# Nanobody design against a bacterial DUF1858 protein

The target is a bacterial DUF1858 domain-containing protein, and the sequence used here may be a single domain of it. Its site spans helices and loops, with aromatic and aliphatic side chains alongside several charged ones.

Target sequence: MSERITPETRVRPILERWPSTYEVFRSHGCPDMRRGLFAITARFMPLRWAARFHRVPLQKLLDELNACAEREQR

Starting nanobody (VHH, 123 residues): QVQLQESGGGLVQAGGSLRLSCAASGRTSGLAAMGWFRQAPGKEREFVTAIYLSIGYTNYADSVKGRFTISRDNAKNTAYLQMNSLKPEDTAVYYCAGDTGGRRPGEVQFEYWGQGTQVTVSS

Folding the sequences together gives this model.
Amino acid sequence: MSERITPETRVRPILERWPSTYEVFRSHGCPDMRRGLFAITARFMPLRWAARFHRVPLQKLLDELNACAEREQR
Amino acid sequence: QVQLQESGGGLVQAGGSLRLSCAASGRTSGLAAMGWFRQAPGKEREFVTAIYLSIGYTNYADSVKGRFTISRDNAKNTAYLQMNSLKPEDTAVYYCAGDTGGRRPGEVQFEYWGQGTQVTVSS
Repeated sequence: MSERITPETRVRPILERWPSTYEVFRSHGCPDMRRGLFAITARFMPLRWAARFHRVPLQKLLDELNACAEREQR
Repeated sequence: QVQLQESGGGLVQAGGSLRLSCAASGRTSGLAAMGWFRQAPGKEREFVTAIYLSIGYTNYADSVKGRFTISRDNAKNTAYLQMNSLKPEDTAVYYCAGDTGGRRPGEVQFEYWGQGTQVTVSS
């Protein structure tokens, strides 16, 4: 079983480990986390807080992110 | 367009406290986060703290954790930085920053900076 993205996984590590997840975040209206204040704060934000902030259902976000991670690991 | 104005800087003895304010004006409805950076002479600007305005989630640089607290008053479009147990190495120009965040697909993301306020901590 490969490591999975969980509600406690921080946003920046997800983007760094699985670059295609960037598009998942952008599709939900998340900020451009490659620049500005959010580039810095993404290092500290757990996914559950990101989902709350952007008003995205947490489970939907988890499912999409983990699908990306599985595709990149093949 | 958003304008950010810092206030509350000054000279304080080591161990003392200061409270900085950052008032946002203009088209502030799009602001998603506010924060503080600082720059000491001869050093690069460094992150201090940020707050996500709608939910109150906060981040701190390790060097200030336990001593500094960020808060906000959304009705006044103002962020505050309470600085306690100040040390001479906290001496810097403190800059307020704001970011619109692009909370919906297609929203334009802008970052804004204040002019800075000097904090000087004497030994």

All structures and binding effects described here are computed, and none has been measured in an experiment. Residues are numbered sequentially along each chain, not by an antibody scheme. Each candidate is made from the best design so far and compared with it.

## R104P

Arg104, in the binder's CDR3, only grazes target Gly29. With proline in its place, the candidate ranks about the same, and the change is not kept. Pro104 brushes target Arg26, while binder Arg103 gains contact with target Pro31 and binder Glu111 hydrogen-bonds to the backbone of target Gly36. These additions bring no predicted benefit.

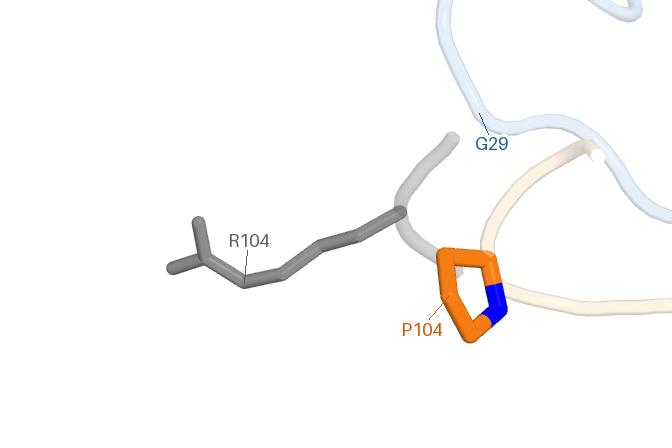
R104P beside target Gly29, with the old side chain in gray, the new one in orange and the target in blue. Only one of the repeated predictions is pictured each time, with dashes for its possible hydrogen bonds; a bond that most other predictions lack is treated as absent in the text.

## P105S

Serine replaces the neighboring Pro105, which lightly touches target Arg26 and Ser27. Predicted binding is essentially unchanged, so proline stays. Ser105 makes no lasting contact with the target, suggesting that neither the light contacts nor the rigid ring contribute much.

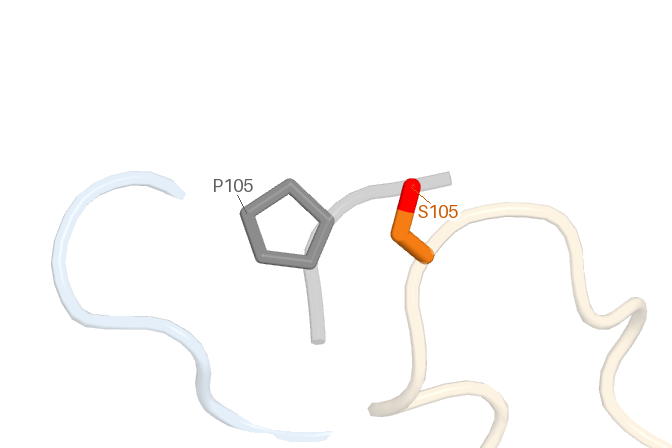
P105S, with the old binder superimposed on the new pose and no target residue near enough to draw.

## D99N/G101S

In CDR3, Asp99 hydrogen-bonds to the backbone of target Leu37 and rests against both Leu37 and Phe38, while Gly101 skims target Cys30, Pro31 and Phe38. Changing them to asparagine and serine is expected neither to help nor to hurt, and the pair is set aside. Asn99 preserves the aspartate's contacts, Ser101 stays marginal, and binder Gln109 picks up target Phe38. The hydrogen bond apparently needs no negative charge.

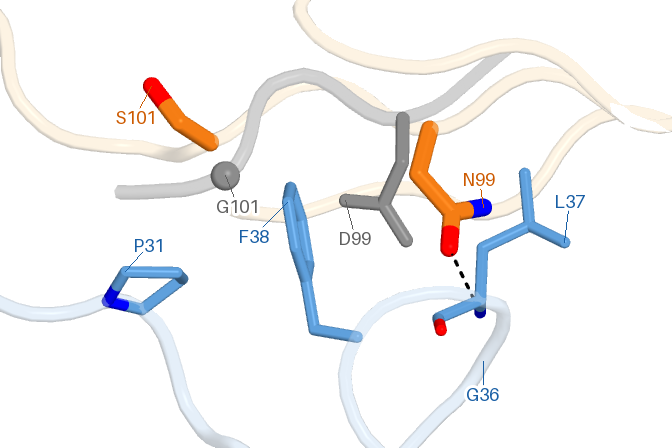
D99N/G101S with target Pro31, Gly36, Leu37 and Phe38.

## R103M

Arg103 of CDR3, which lies against target Phe53, becomes methionine. The candidate ranks level with the starting design and is not adopted. Met103 settles on target Pro31 instead, and binder Ile55 loses contact with target Trp49, so gains and losses may cancel.

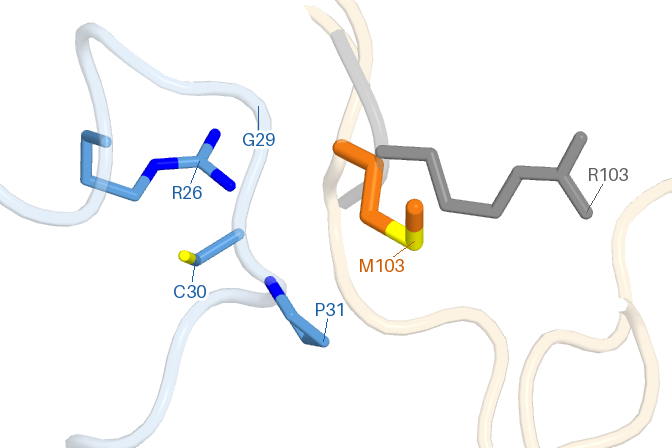
R103M near target Arg26, Gly29, Cys30 and Pro31, with the old binder superimposed on the new pose.

## Y52M/I55F

Both changes fall in CDR2. Tyr52 contacts target Phe38, Met45 and Phe53 and hydrogen-bonds to target Thr41, while Ile55 meets target Trp49 and Phe53. With methionine and phenylalanine here, the nanobody is predicted to bind more weakly, and both changes are dropped. Its placement on the target is uncertain. Losing the tyrosine's ring and hydroxyl is a plausible cause, though the bulkier Phe55 could also interfere.

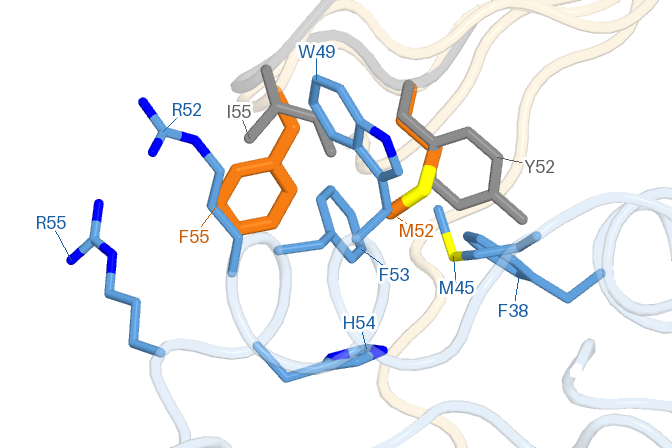
Y52M/I55F overlaid on the earlier pose, with target residues including Phe38, Met45, Trp49 and Phe53.

## Y57G

Tyr57 in CDR2 lies across target Met45, Pro46 and Trp49 and hydrogen-bonds to the backbone of target Phe44. Cutting it back to glycine is expected to reduce affinity, so the change is discarded. The new contacts cannot be assigned reliably, but glycine removes a broad aromatic surface and probably loosens the loop too.

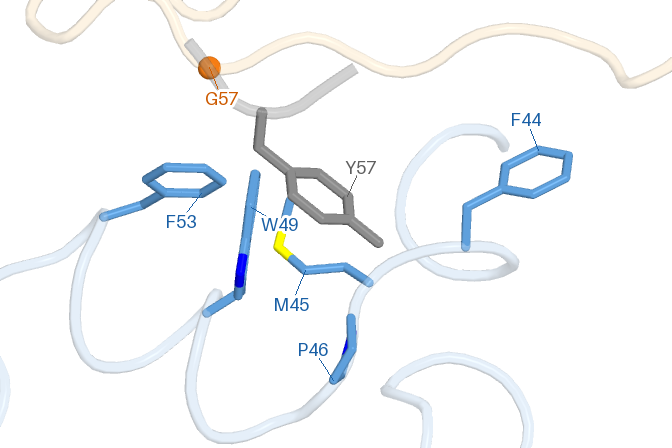
Y57G with target Phe44, Met45, Pro46, Trp49 and Phe53.

## R103K

Lysine keeps the positive charge of binder Arg103, which contacts target Phe53. The ranking hardly moves, and arginine remains. The modelled complex is too uncertain to show what lysine touches; taken with the methionine result, this suggests that the starting design does not depend on arginine here.

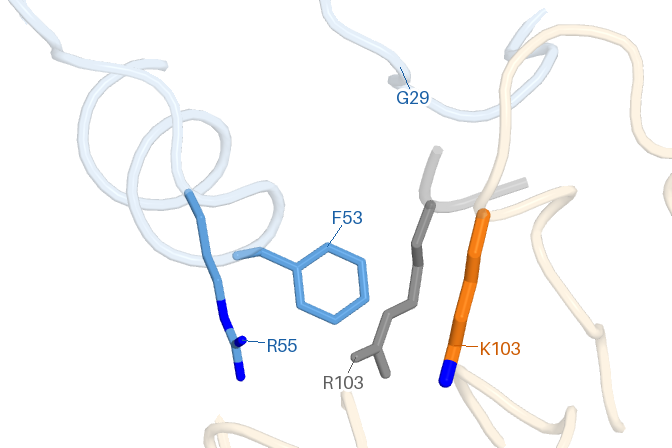
R103K with target Gly29, Phe53 and Arg55.

## D99M/G102L

Methionine replaces binder Asp99, the partner of target Leu37 and Phe38, and leucine replaces Gly102, which skirts target Gly29, Cys30 and Pro31. This candidate ranks worse and is not kept. No dependable binding geometry emerges. Methionine may forfeit the hydrogen bond to the target backbone, or leucine may crowd a turn in CDR3, and the two effects cannot be separated.

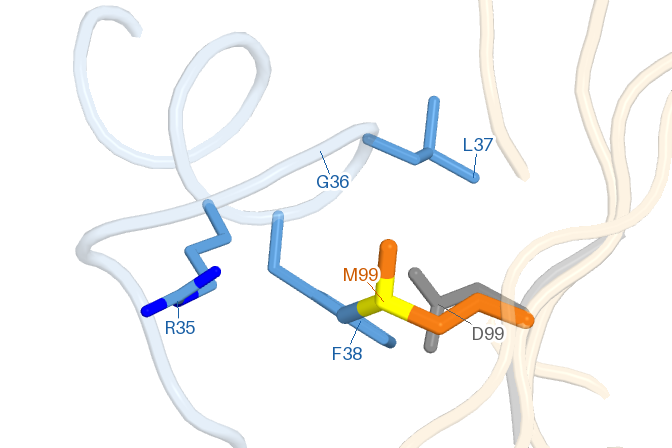
D99M with target Arg35, Gly36, Leu37 and Phe38.

## A32E

Ala32 in CDR1 touches target Phe38. Glutamate at this position leaves predicted affinity about where it was, and alanine is retained. The new side chain cannot be placed with confidence, so it is unclear how a charge is tolerated near that ring.

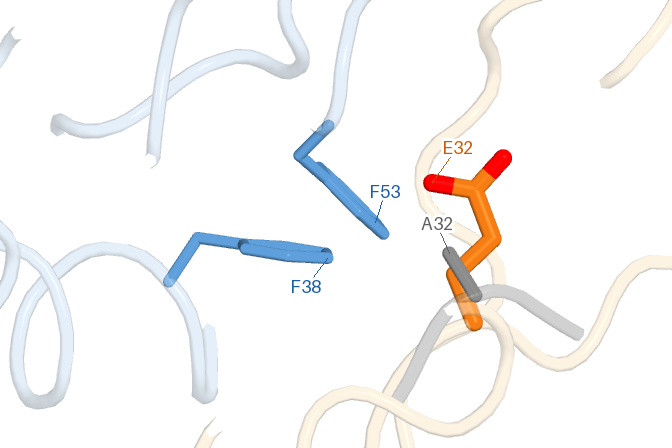
A32E with target Phe38 and Phe53.

## A50E/R104K

Ala50 in CDR2, which sits against target Leu37, becomes glutamate, and Arg104, just within reach of target Gly29, becomes lysine. Together they are expected to hurt, and neither is carried forward. The model leaves the binding arrangement unresolved. Since position 104 tolerates proline, the likelier cause is a larger, charged side chain pressed against the target's leucine, although A50E is not tested alone.

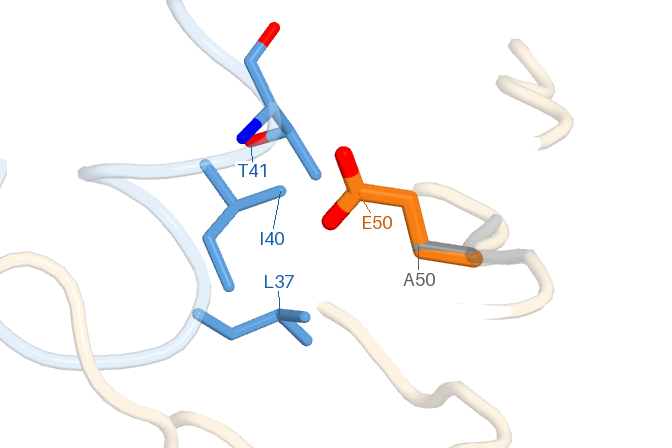
A50E overlaid on the earlier pose, with target Leu37, Ile40 and Thr41.

## Y52A

Alanine replaces binder Tyr52 amid target Phe38, Thr41, Met45 and Phe53. Weaker binding is predicted, and tyrosine stays. There is no trustworthy model of the new contacts, but this single change shows that the prediction depends on the tyrosine. Its ring probably fills the space between nonpolar side chains while its hydroxyl pairs with the threonine.

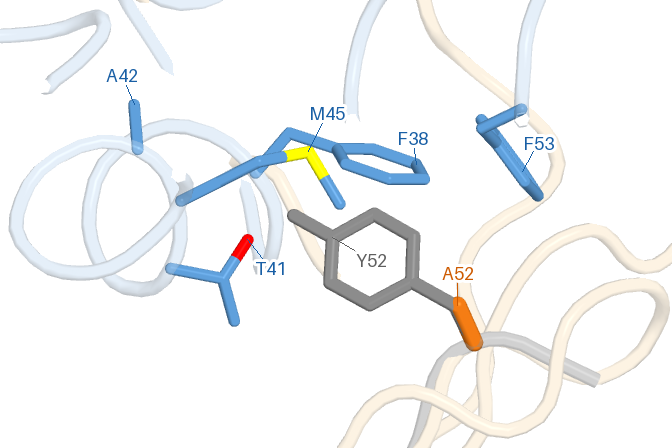
Y52A overlaid on the earlier pose, with target Phe38, Thr41, Ala42, Met45 and Phe53.

## A33I/D99N

Ala33 in CDR1, in contact with target Phe38, becomes isoleucine, while Asp99, beside target Leu37 and Phe38, again becomes asparagine. The candidate is predicted to bind more tightly and becomes the best design so far. Ile33 reaches target Leu37 and Thr41 as well as Phe38, and Asn99 keeps the hydrogen bond to the target backbone, although binder Ala32 loses target Phe38. The branched side chain probably fills room that alanine leaves empty, and the asparagine may contribute as well.

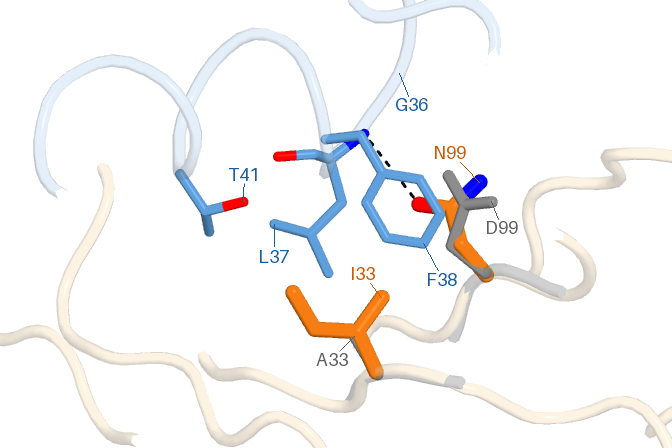
A33I/D99N with target Gly36, Leu37, Phe38 and Thr41.

## G101S

Binder Gly101 now makes only glancing contact with target Phe38. Serine here is expected to enhance affinity, and it joins A33I/D99N. Ser101 lightly touches target Pro31 and Phe38, while binder Gln109 gains target Pro31 and loses a hydrogen bond to the backbone of target Arg35. These contacts do not clearly explain the gain; serine may steady the loop.

This candidate differs from the earlier D99N/G101S, which ranks level with the start, only by Ile33. That comparison supports a predicted benefit from the isoleucine itself.

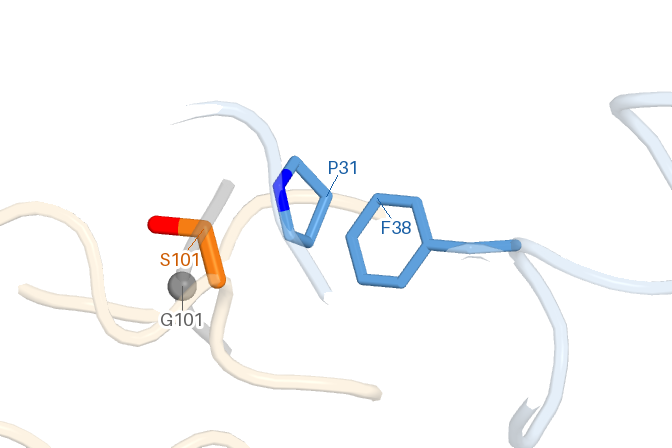
G101S with target Pro31 and Phe38.

## A97G/R103F

Glycine replaces Ala97, at the base of CDR3 and on the fringe of target Leu37. Phenylalanine replaces Arg103, which now hydrogen-bonds to the backbone of target Phe53 but lies near the like charge of target Arg55. The candidate ranks far worse and is dropped, with no reliable picture of its interface. Any relief of charge repulsion seems outweighed, perhaps because phenylalanine's side chain cannot make the hydrogen bond, or because glycine destabilizes the base of the loop.

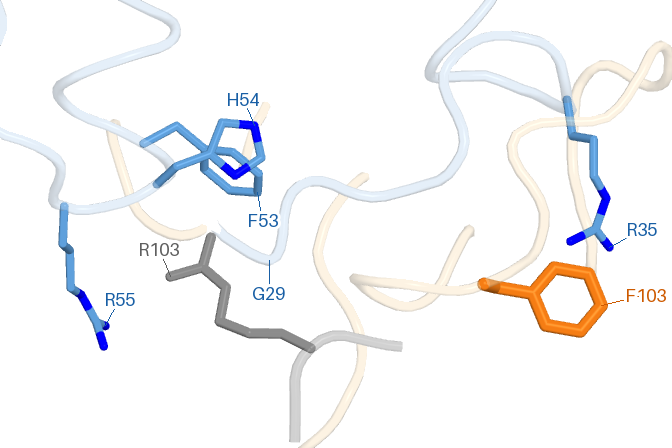
R103F overlaid on the earlier pose, with target Gly29, Arg35, Phe53, His54 and Arg55.

## Y57W

Tryptophan replaces binder Tyr57, which covers target Met45, Pro46 and Trp49 and hydrogen-bonds to the backbone of target Phe44. The change is expected to help and is carried forward. Trp57 gives up the hydrogen bond but keeps the other contacts and also lies against target Thr41 and Phe44. Alongside the glycine result, this suggests that broad aromatic coverage matters more here than that bond.

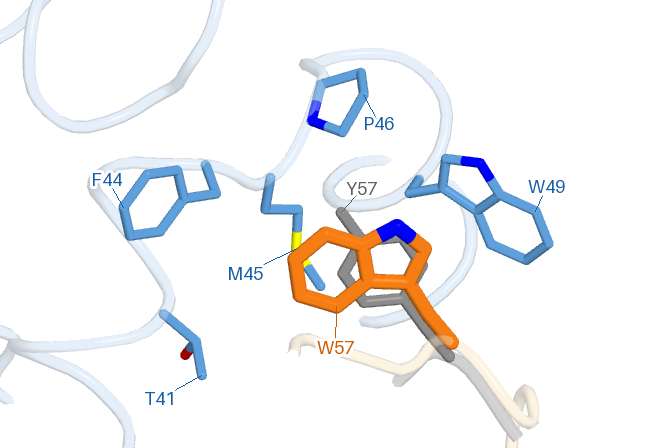
Y57W with target Thr41, Phe44, Met45, Pro46 and Trp49.

## E107T

Glu107 in CDR3 has no persistent contact with the target. With threonine there, the nanobody is predicted to bind far more weakly, so glutamate is kept. The resulting complex is poorly defined, and direct contacts do not explain the loss. Glutamate may support the loop's shape or provide longer-range attraction to the target's arginines.

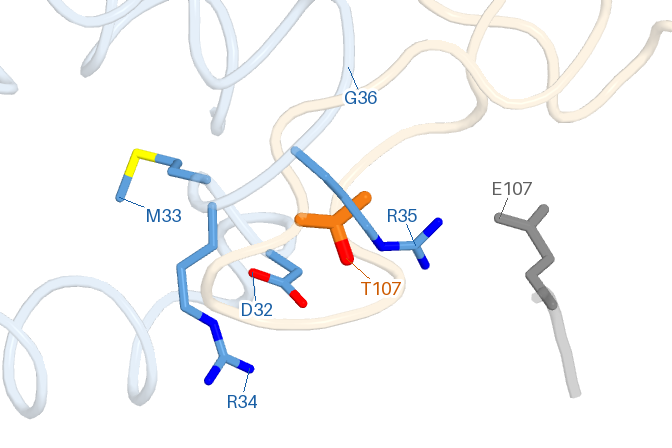
E107T overlaid on the earlier pose, with target Asp32, Met33, Arg34, Arg35 and Gly36.

## S101I/F110I

Isoleucine replaces two CDR3 residues: Ser101, which brushes target Pro31 and Phe38, and Phe110, which has no stable target contact. The candidate ranks better, and both changes are kept. Ile101 nestles against target Pro31 and Phe53, binder Gln109 shifts from target Pro31 to Arg35, and Ile110 remains out of regular contact. Added nonpolar contact at position 101 is the most visible explanation, but an effect of Ile110 on the loop cannot be excluded.

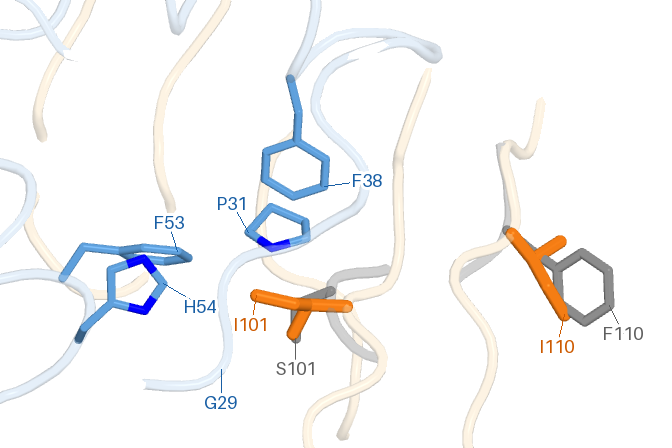
S101I/F110I with target Gly29, Pro31, Phe38, Phe53 and His54.

## A33I/Y57W/D99N/G101I/F110I

The best design overall carries these five changes. It ranks far better than the starting nanobody, and its interface is predicted with confidence.

Final sequence: QVQLQESGGGLVQAGGSLRLSCAASGRTSGLAIMGWFRQAPGKEREFVTAIYLSIGWTNYADSVKGRFTISRDNAKNTAYLQMNSLKPEDTAVYYCAGNTIGRRPGEVQIEYWGQGTQVTVSS

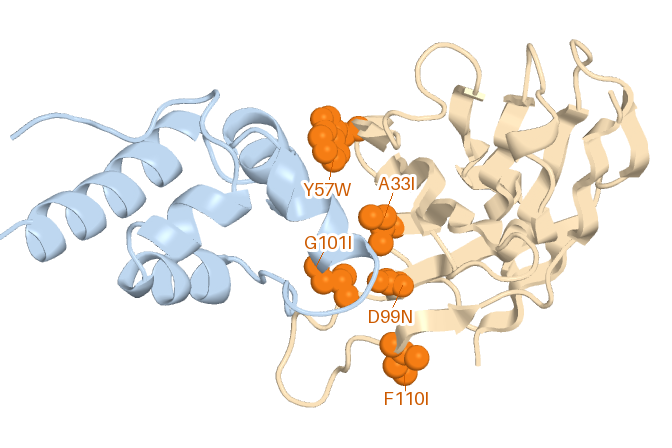
The whole final complex, with the target in pale blue, the binder in pale orange and side chains that differ from the start as orange spheres.

## What this target wants from a binder

The predictions favor broad nonpolar coverage of the target from Leu37 to Phe53. In CDR2, that means tyrosine at position 52, which combines ring contacts with a hydrogen bond to target Thr41, and a large aromatic at 57, where tryptophan is preferred to tyrosine. Isoleucine suits binder position 33, against target Leu37 and Phe38. It also appears to suit 101, against target Pro31 and Phe53, though it is only tested together with Ile110. Framework Phe37 and Phe47, never varied, cover target Leu37 and Ile40, while binder Ile55 meets target Trp49, Arg52 and Phe53.

CDR3 supplies most of the modelled polar contacts, largely to the target's backbone. Either asparagine or aspartate at binder position 99 can hydrogen-bond to target Leu37. In the final model, binder Arg103 hydrogen-bonds to target Phe53 and His54, binder Gln109 to target Asp32 and Arg35, and binder Glu111 to target Gly36, with a salt bridge to target Arg35.

The predictions argue against stripping the aromatic side chains from binder positions 52 and 57, and strongly favor glutamate over threonine at 107 despite its lack of steady contact. Y52M/I55F, D99M/G102L, A50E/R104K and especially A97G/R103F are disfavored as pairs. Single changes at binder positions 32, 103, 104 and 105 make little predicted difference in the starting design, but that tolerance may not carry over once the surrounding loops change.